Target, a NadR/Ttd14 AAA domain-containing protein (possibly just one domain): MLYGLTGSSGTGKTTLGKRVADELGIAYMSGSITEIAKRHGYDPVAPMSLQDRIKLQFALLEDHVTMIAKAERPLIVDRTPIDFVGYILGEIDMHSHMRLSTEEIVAIEEYVDLCLETTVKLYDYVFVLGQLDHYEIKETRPADNRAYQTHTQLIMQGCMSRLHGRLNYMIVRQSDLEARVETIHDTLVHRMDDICKERASSAHIH

Starting nanobody: QVQLVESGGGLVQVGGSLRLSCVVSGSVSIILAFGWYRQAPGKRREMVADISRYGGAEYAGSVKGRFTISRDNAKKTSYLQMNNVKPEDTGVYYCRLISPGEYWGQGTQVTVSS

Predicted complex (target, then binder):
């Protein structure tokens, strides 16, 4: 069983994911985009061409699949391929003054489709975290732009609309940490129980 | 439904060459990556080469400069060209596919004789 947390920076994804994993006694995974970039020879603080960004995004998705294939289940994953869609489409906005080549357009469309299909293939449930109405600045990166956080968040939520009926998901609307933990915990407990009942019924039939 | 069929394995002399093929059959979406892995008797399966859809090829240090991975997207096929083979290259070679999940072939034996 694989469970995902999706949301822009400033949604409290990491704190929430660790809390829920601890309470359920299950594994927690997150990946560093910076470390993945360094492994592929990119400087995470230097300017990057759109072409190099596209290559990095494909490497992110491949590394994601590889890491999940090795991981013990059940697993909570902090950041899903839905987040990766938010990243690449946000990057296009930063290059909006340039014409995209046909090759770049095809690559971006293929990447978005691969991210959506990978999420459907791998994940049993995804929690989409809403932005916090108010949050302590101490825990957010100082350079984060609130408008870009909102933009990226809307892209991620739009992905869920495209996946309607193909992926189990919930939008977590609460902003209070304890309320979020309870909502996710109870959802996962009921989901695990339902899966056990379904497997027991199938075993009797067969 | 999705199947990977490796071929081209067999016996090869030290310093010789061999070409492995991996053909994907069944209904697959866009192929994100092909990989070749190998397992010697009593050892863990290890990565040999990887080729992504949009990125370059990557190699294990032990084969870099001797082996070449390639892919033909129209044929849904990956190739591993093995040159200047050594005894330590002996093992079962497995094809790996990401599209979008992970798939593995059954493997093909490569035996390097001295």
């Amino acid at each position: 069983m694989l469970y995902g947390l999706t949301g822009s920076s400033g949604t409290g994804k990491t704190t929430l994911g660790k809390r829920v994993a601890d309470e359920l006694g299950i594994a927690y995974m997150s990946g560093s985009i910076t470390e993945i970039a360094k492994r592929h020879g990119y400087d995470p603080v230097a300017p990057m061409s759109l072409q190099d960004r596209i290559k990095l995004q494909f490497a992110l998705l491949e590394d994601h699949v590889t890491m999940i294939a090795k991981a013990e289940r059940p697993l909570i994953v902090d950041r899903t391929p839905i987040d990766f869609v938010g990243y690449i489409l946000g990057e296009i906005d930063m290059h909006s003054h340039m014409r995209l080549s046909t090759e770049e357009i095809v690559a971006i469309e293929e990447y978005v489709d691969l991210c959506l299909e990978t999420t459907v293939k791998l994940y049993d449930y995804v929690f989409v975290l809403g932005q916090l109405d108010h949050y302590e600045i101490k825990e957010t990166r100082p350079a984060d732009n609130r408008a870009y956080q909102t933009h990226t968040q809307l892209i991620m939520q739009g992905c869920m609309s495209r996946l309607h009926g193909r992926l189990n998901y919930m939008i977590v609307r609460q902003s209070d940490l304890e309320a979020r933990v309870e909502t996710i915990h109870d959802t996962l407990v009921h989901r695990m129980d339902d899966i056990c009942k379904e497997r027991a019924s199938s075993a009797h039939i067969h | 439904q999705v199947q990977l069929v490796e071929s081209g394995g067999g016996l090869v002399q030290v310093g010789g060459s061999l070409r492995l093929s991996c053909v994907v059959s069944g209904s697959v979406s866009i192929i994100l990556a092909f990989g070749w892995y190998r397992q010697a008797p009593g050892k863990r399966r290890e990565m040999v080469a990887d080729i992504s859809r949009y990125g370059g090829a990557e190699y294990a240090g032990s084969v870099k400069g001797r082996f070449t991975i390639s892919r033909d997207n129209a044929k849904k096929t990956s190739y591993l060209q093995m040159n200047n083979v050594k005894p330590e290259d002996t093992g079962v070679y497995y094809c790996r596919l990401i599209s979008p999940g992970e798939y593995w072939g059954q493997g093909t034996q490569v035996t390097v004789s001295s």

The site was a helical surface where target I54, F58, L61, V65, L114 and L122 lay among charged residues such as K55, E62, E110, E117 and K121. Numbering is sequential along each chain, with no antibody scheme, and all substitutions are in the binder. Every structure and change in binding here was computed, not measured.

Step 1 paired Y54F in CDR2 with P100A in CDR3. Y54 had rested on target I54, K55, F58 and A107, and P100 on target E117, T118 and K121. Benchmarked against the starting design, the variant ranked higher for predicted binding, and both substitutions were kept. F54 retained target K55 and F58, A100 retained target E117 and T118, and binder E102 gained contact with target A69. Removing proline may have let CDR3 settle, though neither change was tested alone.

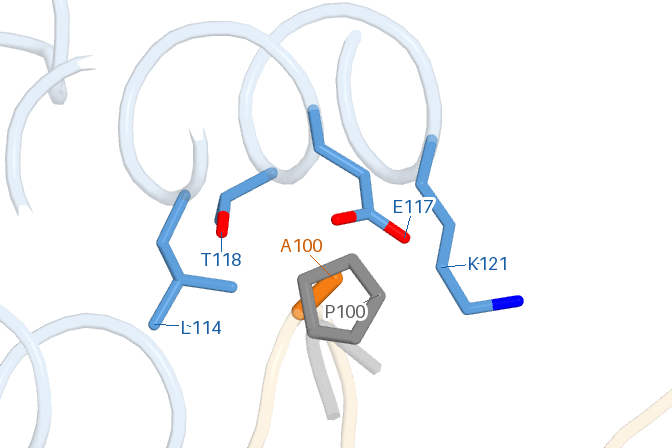
P100A beside target L114, E117, T118 and K121, with the old side chain gray, the new one orange and target residues blue. Only one of the repeated predictions is pictured each time, with dashes for its possible hydrogen bonds; a bond that most other predictions lack is treated as absent in the text.

Step 2 combined L32K, F54P and G101Y. CDR1's L32 had nestled against target F58, L61, E62 and L114, F54 lay on target K55 and F58, and G101 grazed target V65, K121 and L122. The predicted effect on affinity was severely detrimental. No reliable pose emerged. Lysine in leucine's largely greasy niche was one plausible cause, as was proline constraining CDR2.

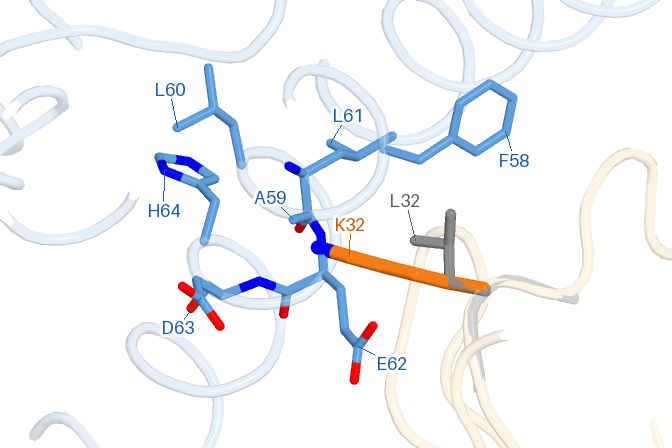
L32K laid onto the earlier pose, near target F58, L61 and E62.

Step 3 tried L32Y, I98H and S99F. L32 occupied that same niche, while in CDR3, I98 leaned on target E62 and V65 and S99 brushed target V65, L114 and T118. The prediction came back far worse than the running best. The complex could not be modelled confidently, perhaps because three new rings crowded the interface.

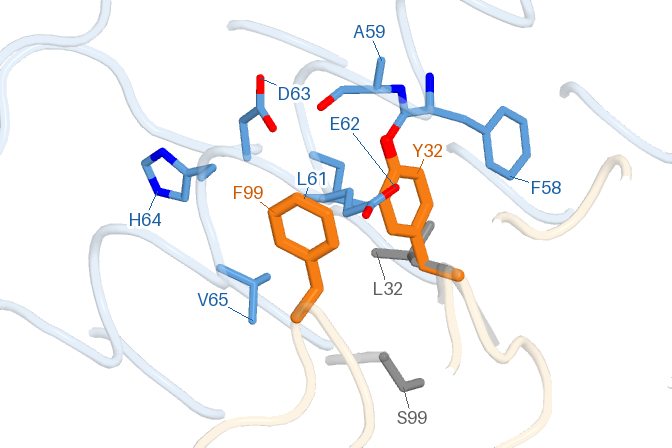
L32Y and S99F laid onto the earlier pose, near target F58, L61, E62 and V65.

Step 4 made S29K and I30R in CDR1, plus G101Q. S29 had skimmed target E117, I30 sat against target E110 and L114, and G101 made only glancing contacts. Versus the running best, the variant was expected to bind worse. R30 added a salt bridge to target D113, K29 found no steady partner, Q101 stayed peripheral, and binder Y103 lost its packing on target K121. An exposed salt bridge may barely repay the cost of displacing water.

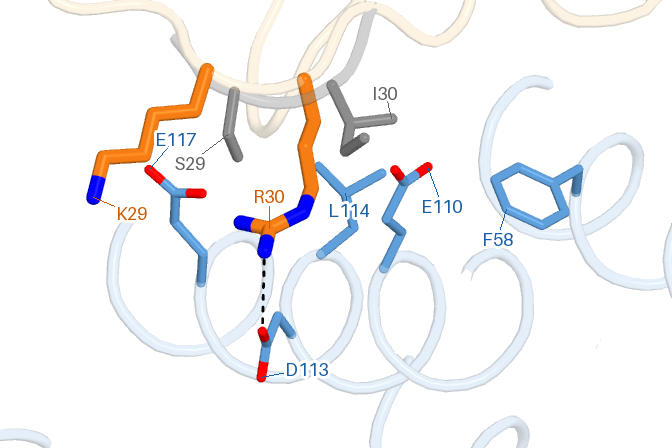
I30R and S29K with target E110, D113, L114 and E117.

Step 5 paired L32Y with S99R, replacing the leucine between target F58, L61 and L114 and the serine near target V65, L114 and T118. Against the running best, it ranked far lower for predicted binding. No dependable pose was found. Both newcomers probably brought too much bulk and polarity toward the hydrophobic patch.

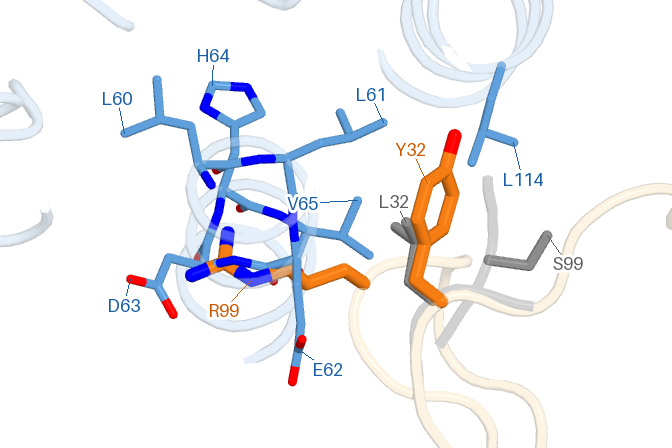
L32Y and S99R laid onto the earlier pose, near target L61, E62, V65 and L114.

Step 6 changed CDR2 with R53I, F54S and G56D. R53 had lain on target F58 and formed a salt bridge with target E110, F54 touched target K55 and F58, and G56 had no steady partner. Essentially no effect on affinity was expected, and the running best stayed. I53 kept target F58, while S54 and D56 made no lasting contact. Apparently neither the salt bridge nor the ring was essential.

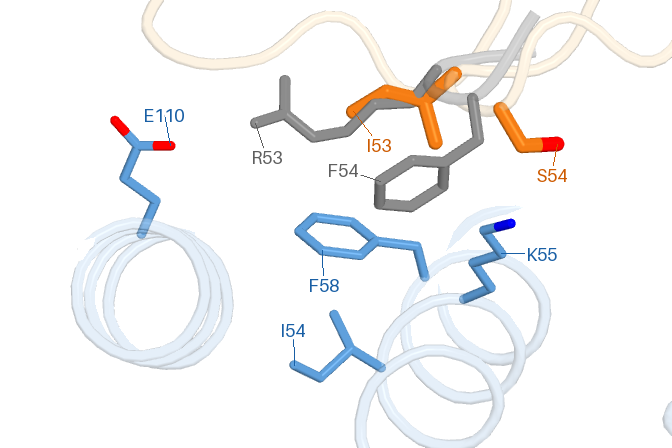
R53I and F54S with target I54, K55, F58 and E110.

Step 7 combined S27K, R53V and F54L. S27 in CDR1 had grazed target E117, while R53 and F54 shared target F58 and reached target E110 and K55 respectively. Modelled binding came out far worse than the running best. K27 had no steady contact, V53 kept target F58, and L54 held only target K55. Since step 6 tolerated similar losses, these contacts did not explain the drop.

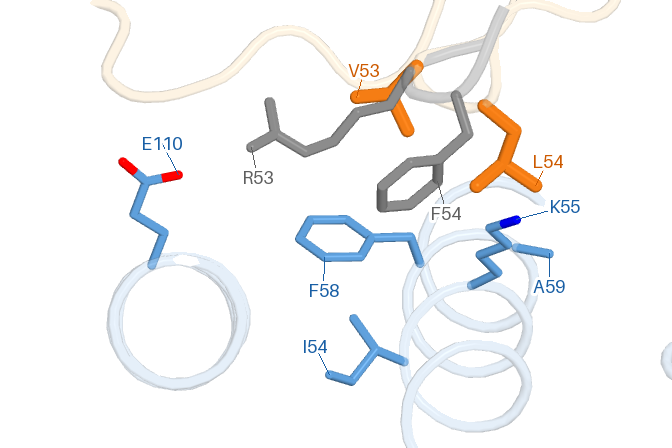
F54L and R53V with target K55, F58 and E110.

Step 8 paired L32W with A100G. L32 filled its niche beside target F58 and L61, and A100 rested on target E117 and T118. Versus the running best, the pair was predicted to bind much worse. No credible pose resulted. Tryptophan was probably too large, and glycine may also have loosened CDR3.

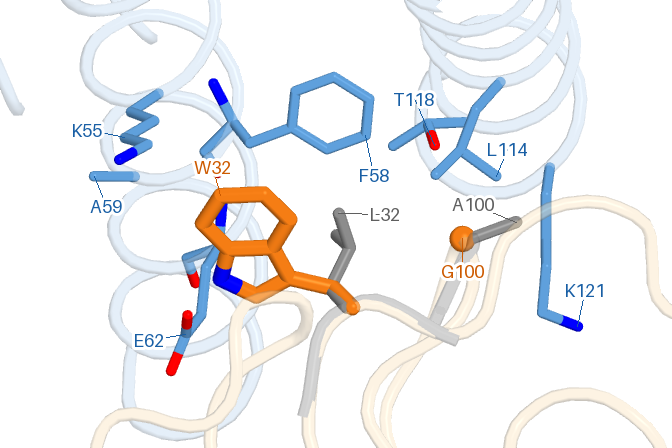
L32W and A100G laid onto the earlier pose, near target F58, E62, L114 and T118.

Step 9 made R96T and Y103Q at the two ends of CDR3. R96 lightly touched target T66 in this model, and Y103 lay against target K121 and hydrogen-bonded to it. Benchmarked against the running best, predicted binding ranked far lower. The binder could not be placed with confidence. Those few contacts hardly explained it, though these residues may have supported the loop's shape.

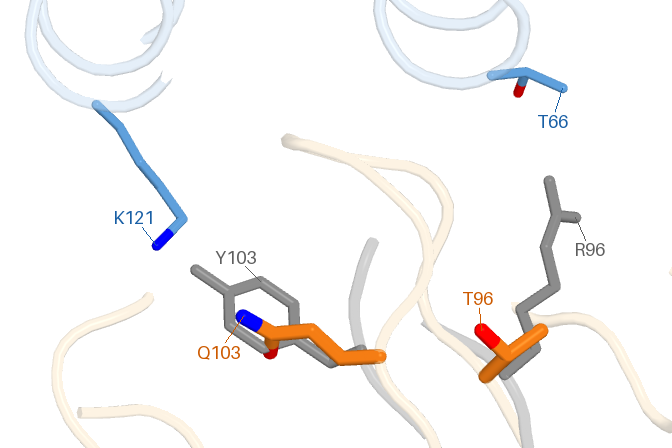
Y103Q and R96T laid onto the earlier pose, near target T66 and K121.

Step 10 combined I30T, I98V and G101A. I30 had sat on target E110 and L114, I98 on target E62 and V65, and G101 just reached target V65, K121 and L122. The predicted effect on affinity was beneficial, and all three were carried forward. T30 only brushed target F58, E110 and L114, and V98 kept both partners. A101 settled against target K121, while binder Y103 lost its packing and hydrogen bond there. Smaller side chains and a stiffer CDR3 may have seated the binder better, but no substitution could be credited alone.

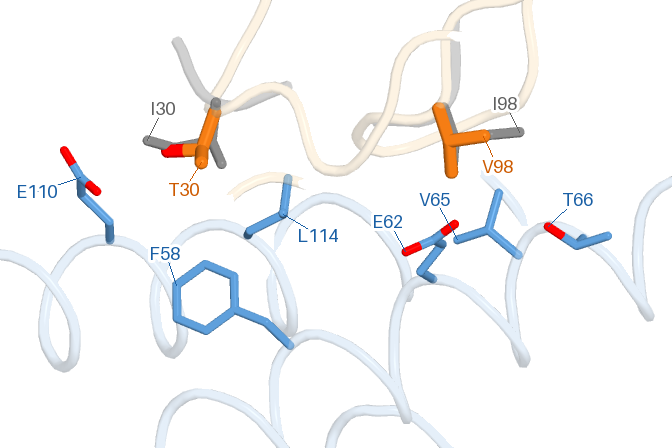
I98V and I30T with target F58, E62, V65, E110 and L114.

Step 11 paired R53Y with F54L, replacing both CDR2 residues on target F58, which also engaged target E110 and K55 respectively. The prediction was worse than for the new running best. Y53 stayed on target F58 and hydrogen-bonded to target E110, while L54 kept only target K55. F54L had now featured in two setbacks, though never alone, and the tolerated serine argued against blaming lost contact.

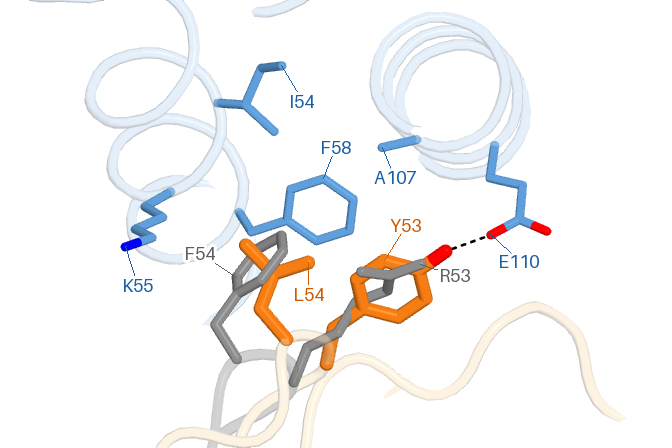
R53Y and F54L with target K55, F58 and E110.

Step 12 tried A100V and A101G. A100 had touched target E117 and T118, and A101 target K121. Versus the running best, weaker binding was expected. V100 added target K121 to its partners, while G101 merely skimmed target V65. Branching at 100 or renewed flexibility at 101 may have outweighed that extra contact.

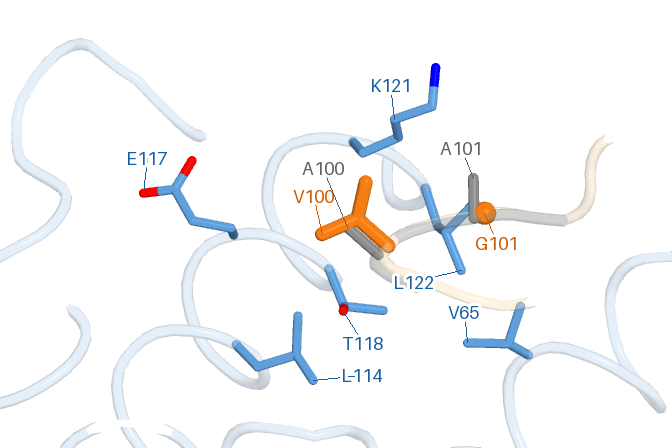
A100V and A101G with target V65, E117, T118 and K121.

Step 13 paired L32F with V98T. L32 sat among target F58, L61, E62 and L114, and V98 against target E62 and V65. Compared with the running best, the variant ranked far lower for predicted binding. It yielded no trustworthy pose. Even a nonpolar ring may have been a poor fit at 32, and threonine put a hydroxyl near the target's valine.

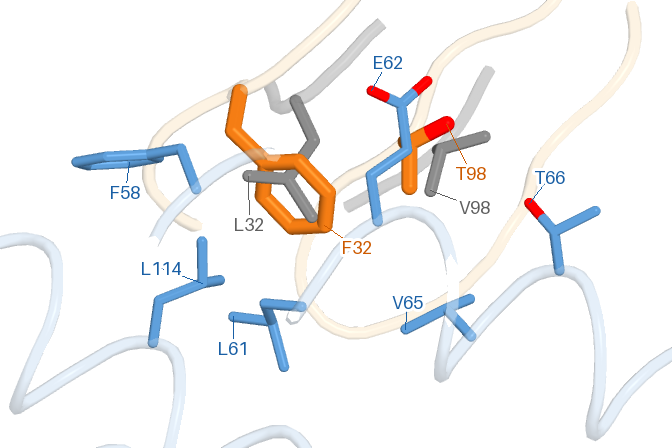
L32F and V98T laid onto the earlier pose, near target F58, L61, V65 and L114.

Step 14 combined R53I, A57T and E58D in CDR2. Only R53 had steady partners, target F58 and E110. No real effect on affinity was predicted, so nothing was adopted. I53 stayed on target F58, and binder T57 and D58 made no lasting contact. As in step 6, nonpolar packing seemed sufficient without the salt bridge.

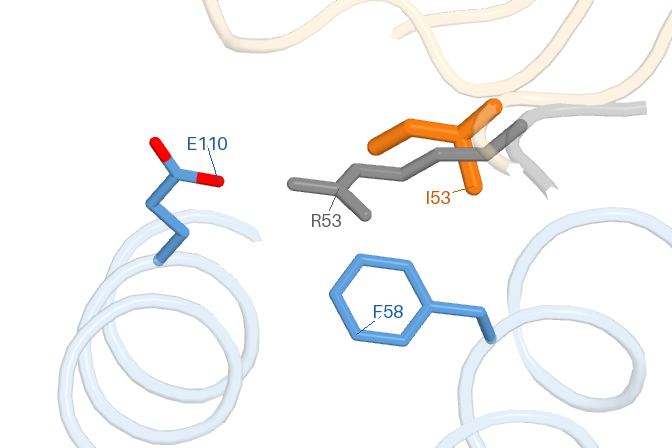
R53I with target F58 and E110.

Step 15 made T30K, L32W and F54W. T30 had brushed target F58, E110 and L114, L32 filled its niche, and F54 lay on target K55 and F58. Computed binding was far worse than the running best. No convincing pose appeared, plausibly because two tryptophans overcrowded the space around target F58.

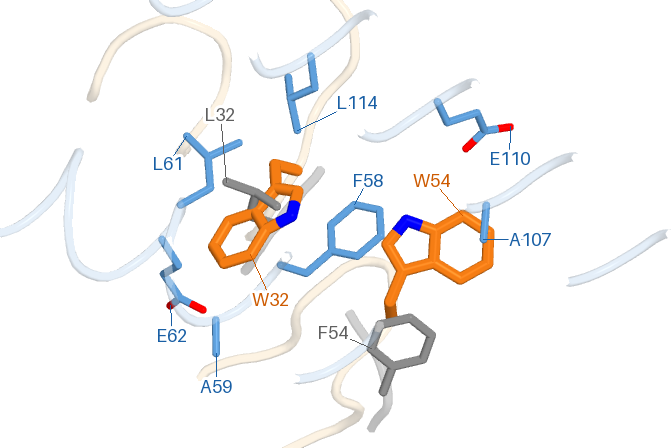
F54W and L32W laid onto the earlier pose, near target F58, L61, E62 and L114.

Step 16 paired R53D with S99G. R53 had engaged target F58 and E110, and S99 grazed target V65, L114 and T118. Versus the running best, the pair was predicted to bind much worse. D53 lost both partners, while G99 kept its light contacts. Binder A100 gained a backbone hydrogen bond to target T118 and packing on target K121, but binder A33 came off target E62 and A101 off target K121. Aspartate was probably repelled by target E110, and glycine may have shifted CDR3.

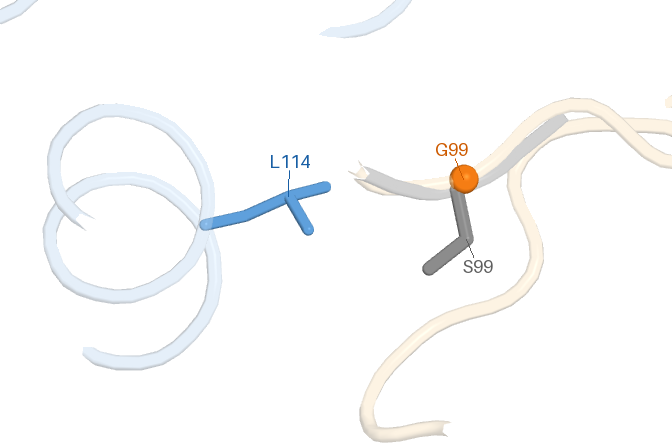
S99G beside target L114.

The overall best came from step 10, carried I30T, Y54F, I98V, P100A and G101A, and ranked far above the start in predicted binding: QVQLVESGGGLVQVGGSLRLSCVVSGSVSTILAFGWYRQAPGKRREMVADISRFGGAEYAGSVKGRFTISRDNAKKTSYLQMNNVKPEDTGVYYCRLVSAAEYWGQGTQVTVSS

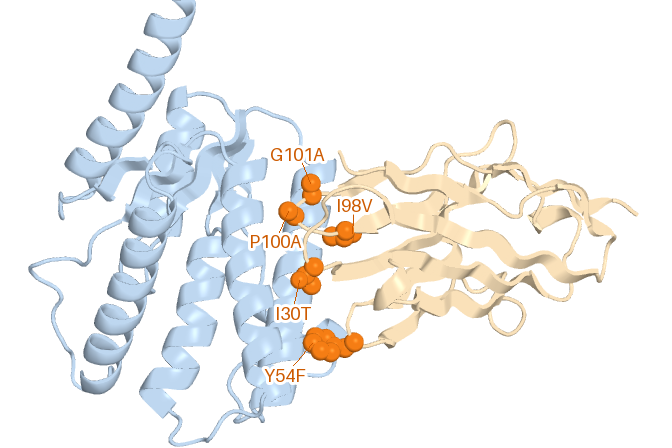
The final complex, target pale blue and binder pale orange, with side chains that differ from the start as orange spheres.

For this target, the predictions favored a compact, mostly nonpolar binding face. Leucine at binder 32 covered target F58, L61, E62 and L114, and every variant replacing it lacked a reliable pose, although each carried other substitutions. In CDR3 they favored valine at 98 against target E62 and V65, serine at 99, and alanines at 100 and 101 against target E117, T118 and K121. Around these, binder A33 met target E62, R96 hydrogen-bonded to target T66, and E102 touched target A69. Arginine or isoleucine at 53 suited target F58, phenylalanine at 54 fitted but seemed dispensable, and threonine sufficed at 30.

The predictions disfavored combinations with rings or charge at 32, bulk at 99, new glycines in CDR3, added positive charge in CDR1, aspartate at 53, leucine at 54, or joint replacement of R96 and Y103.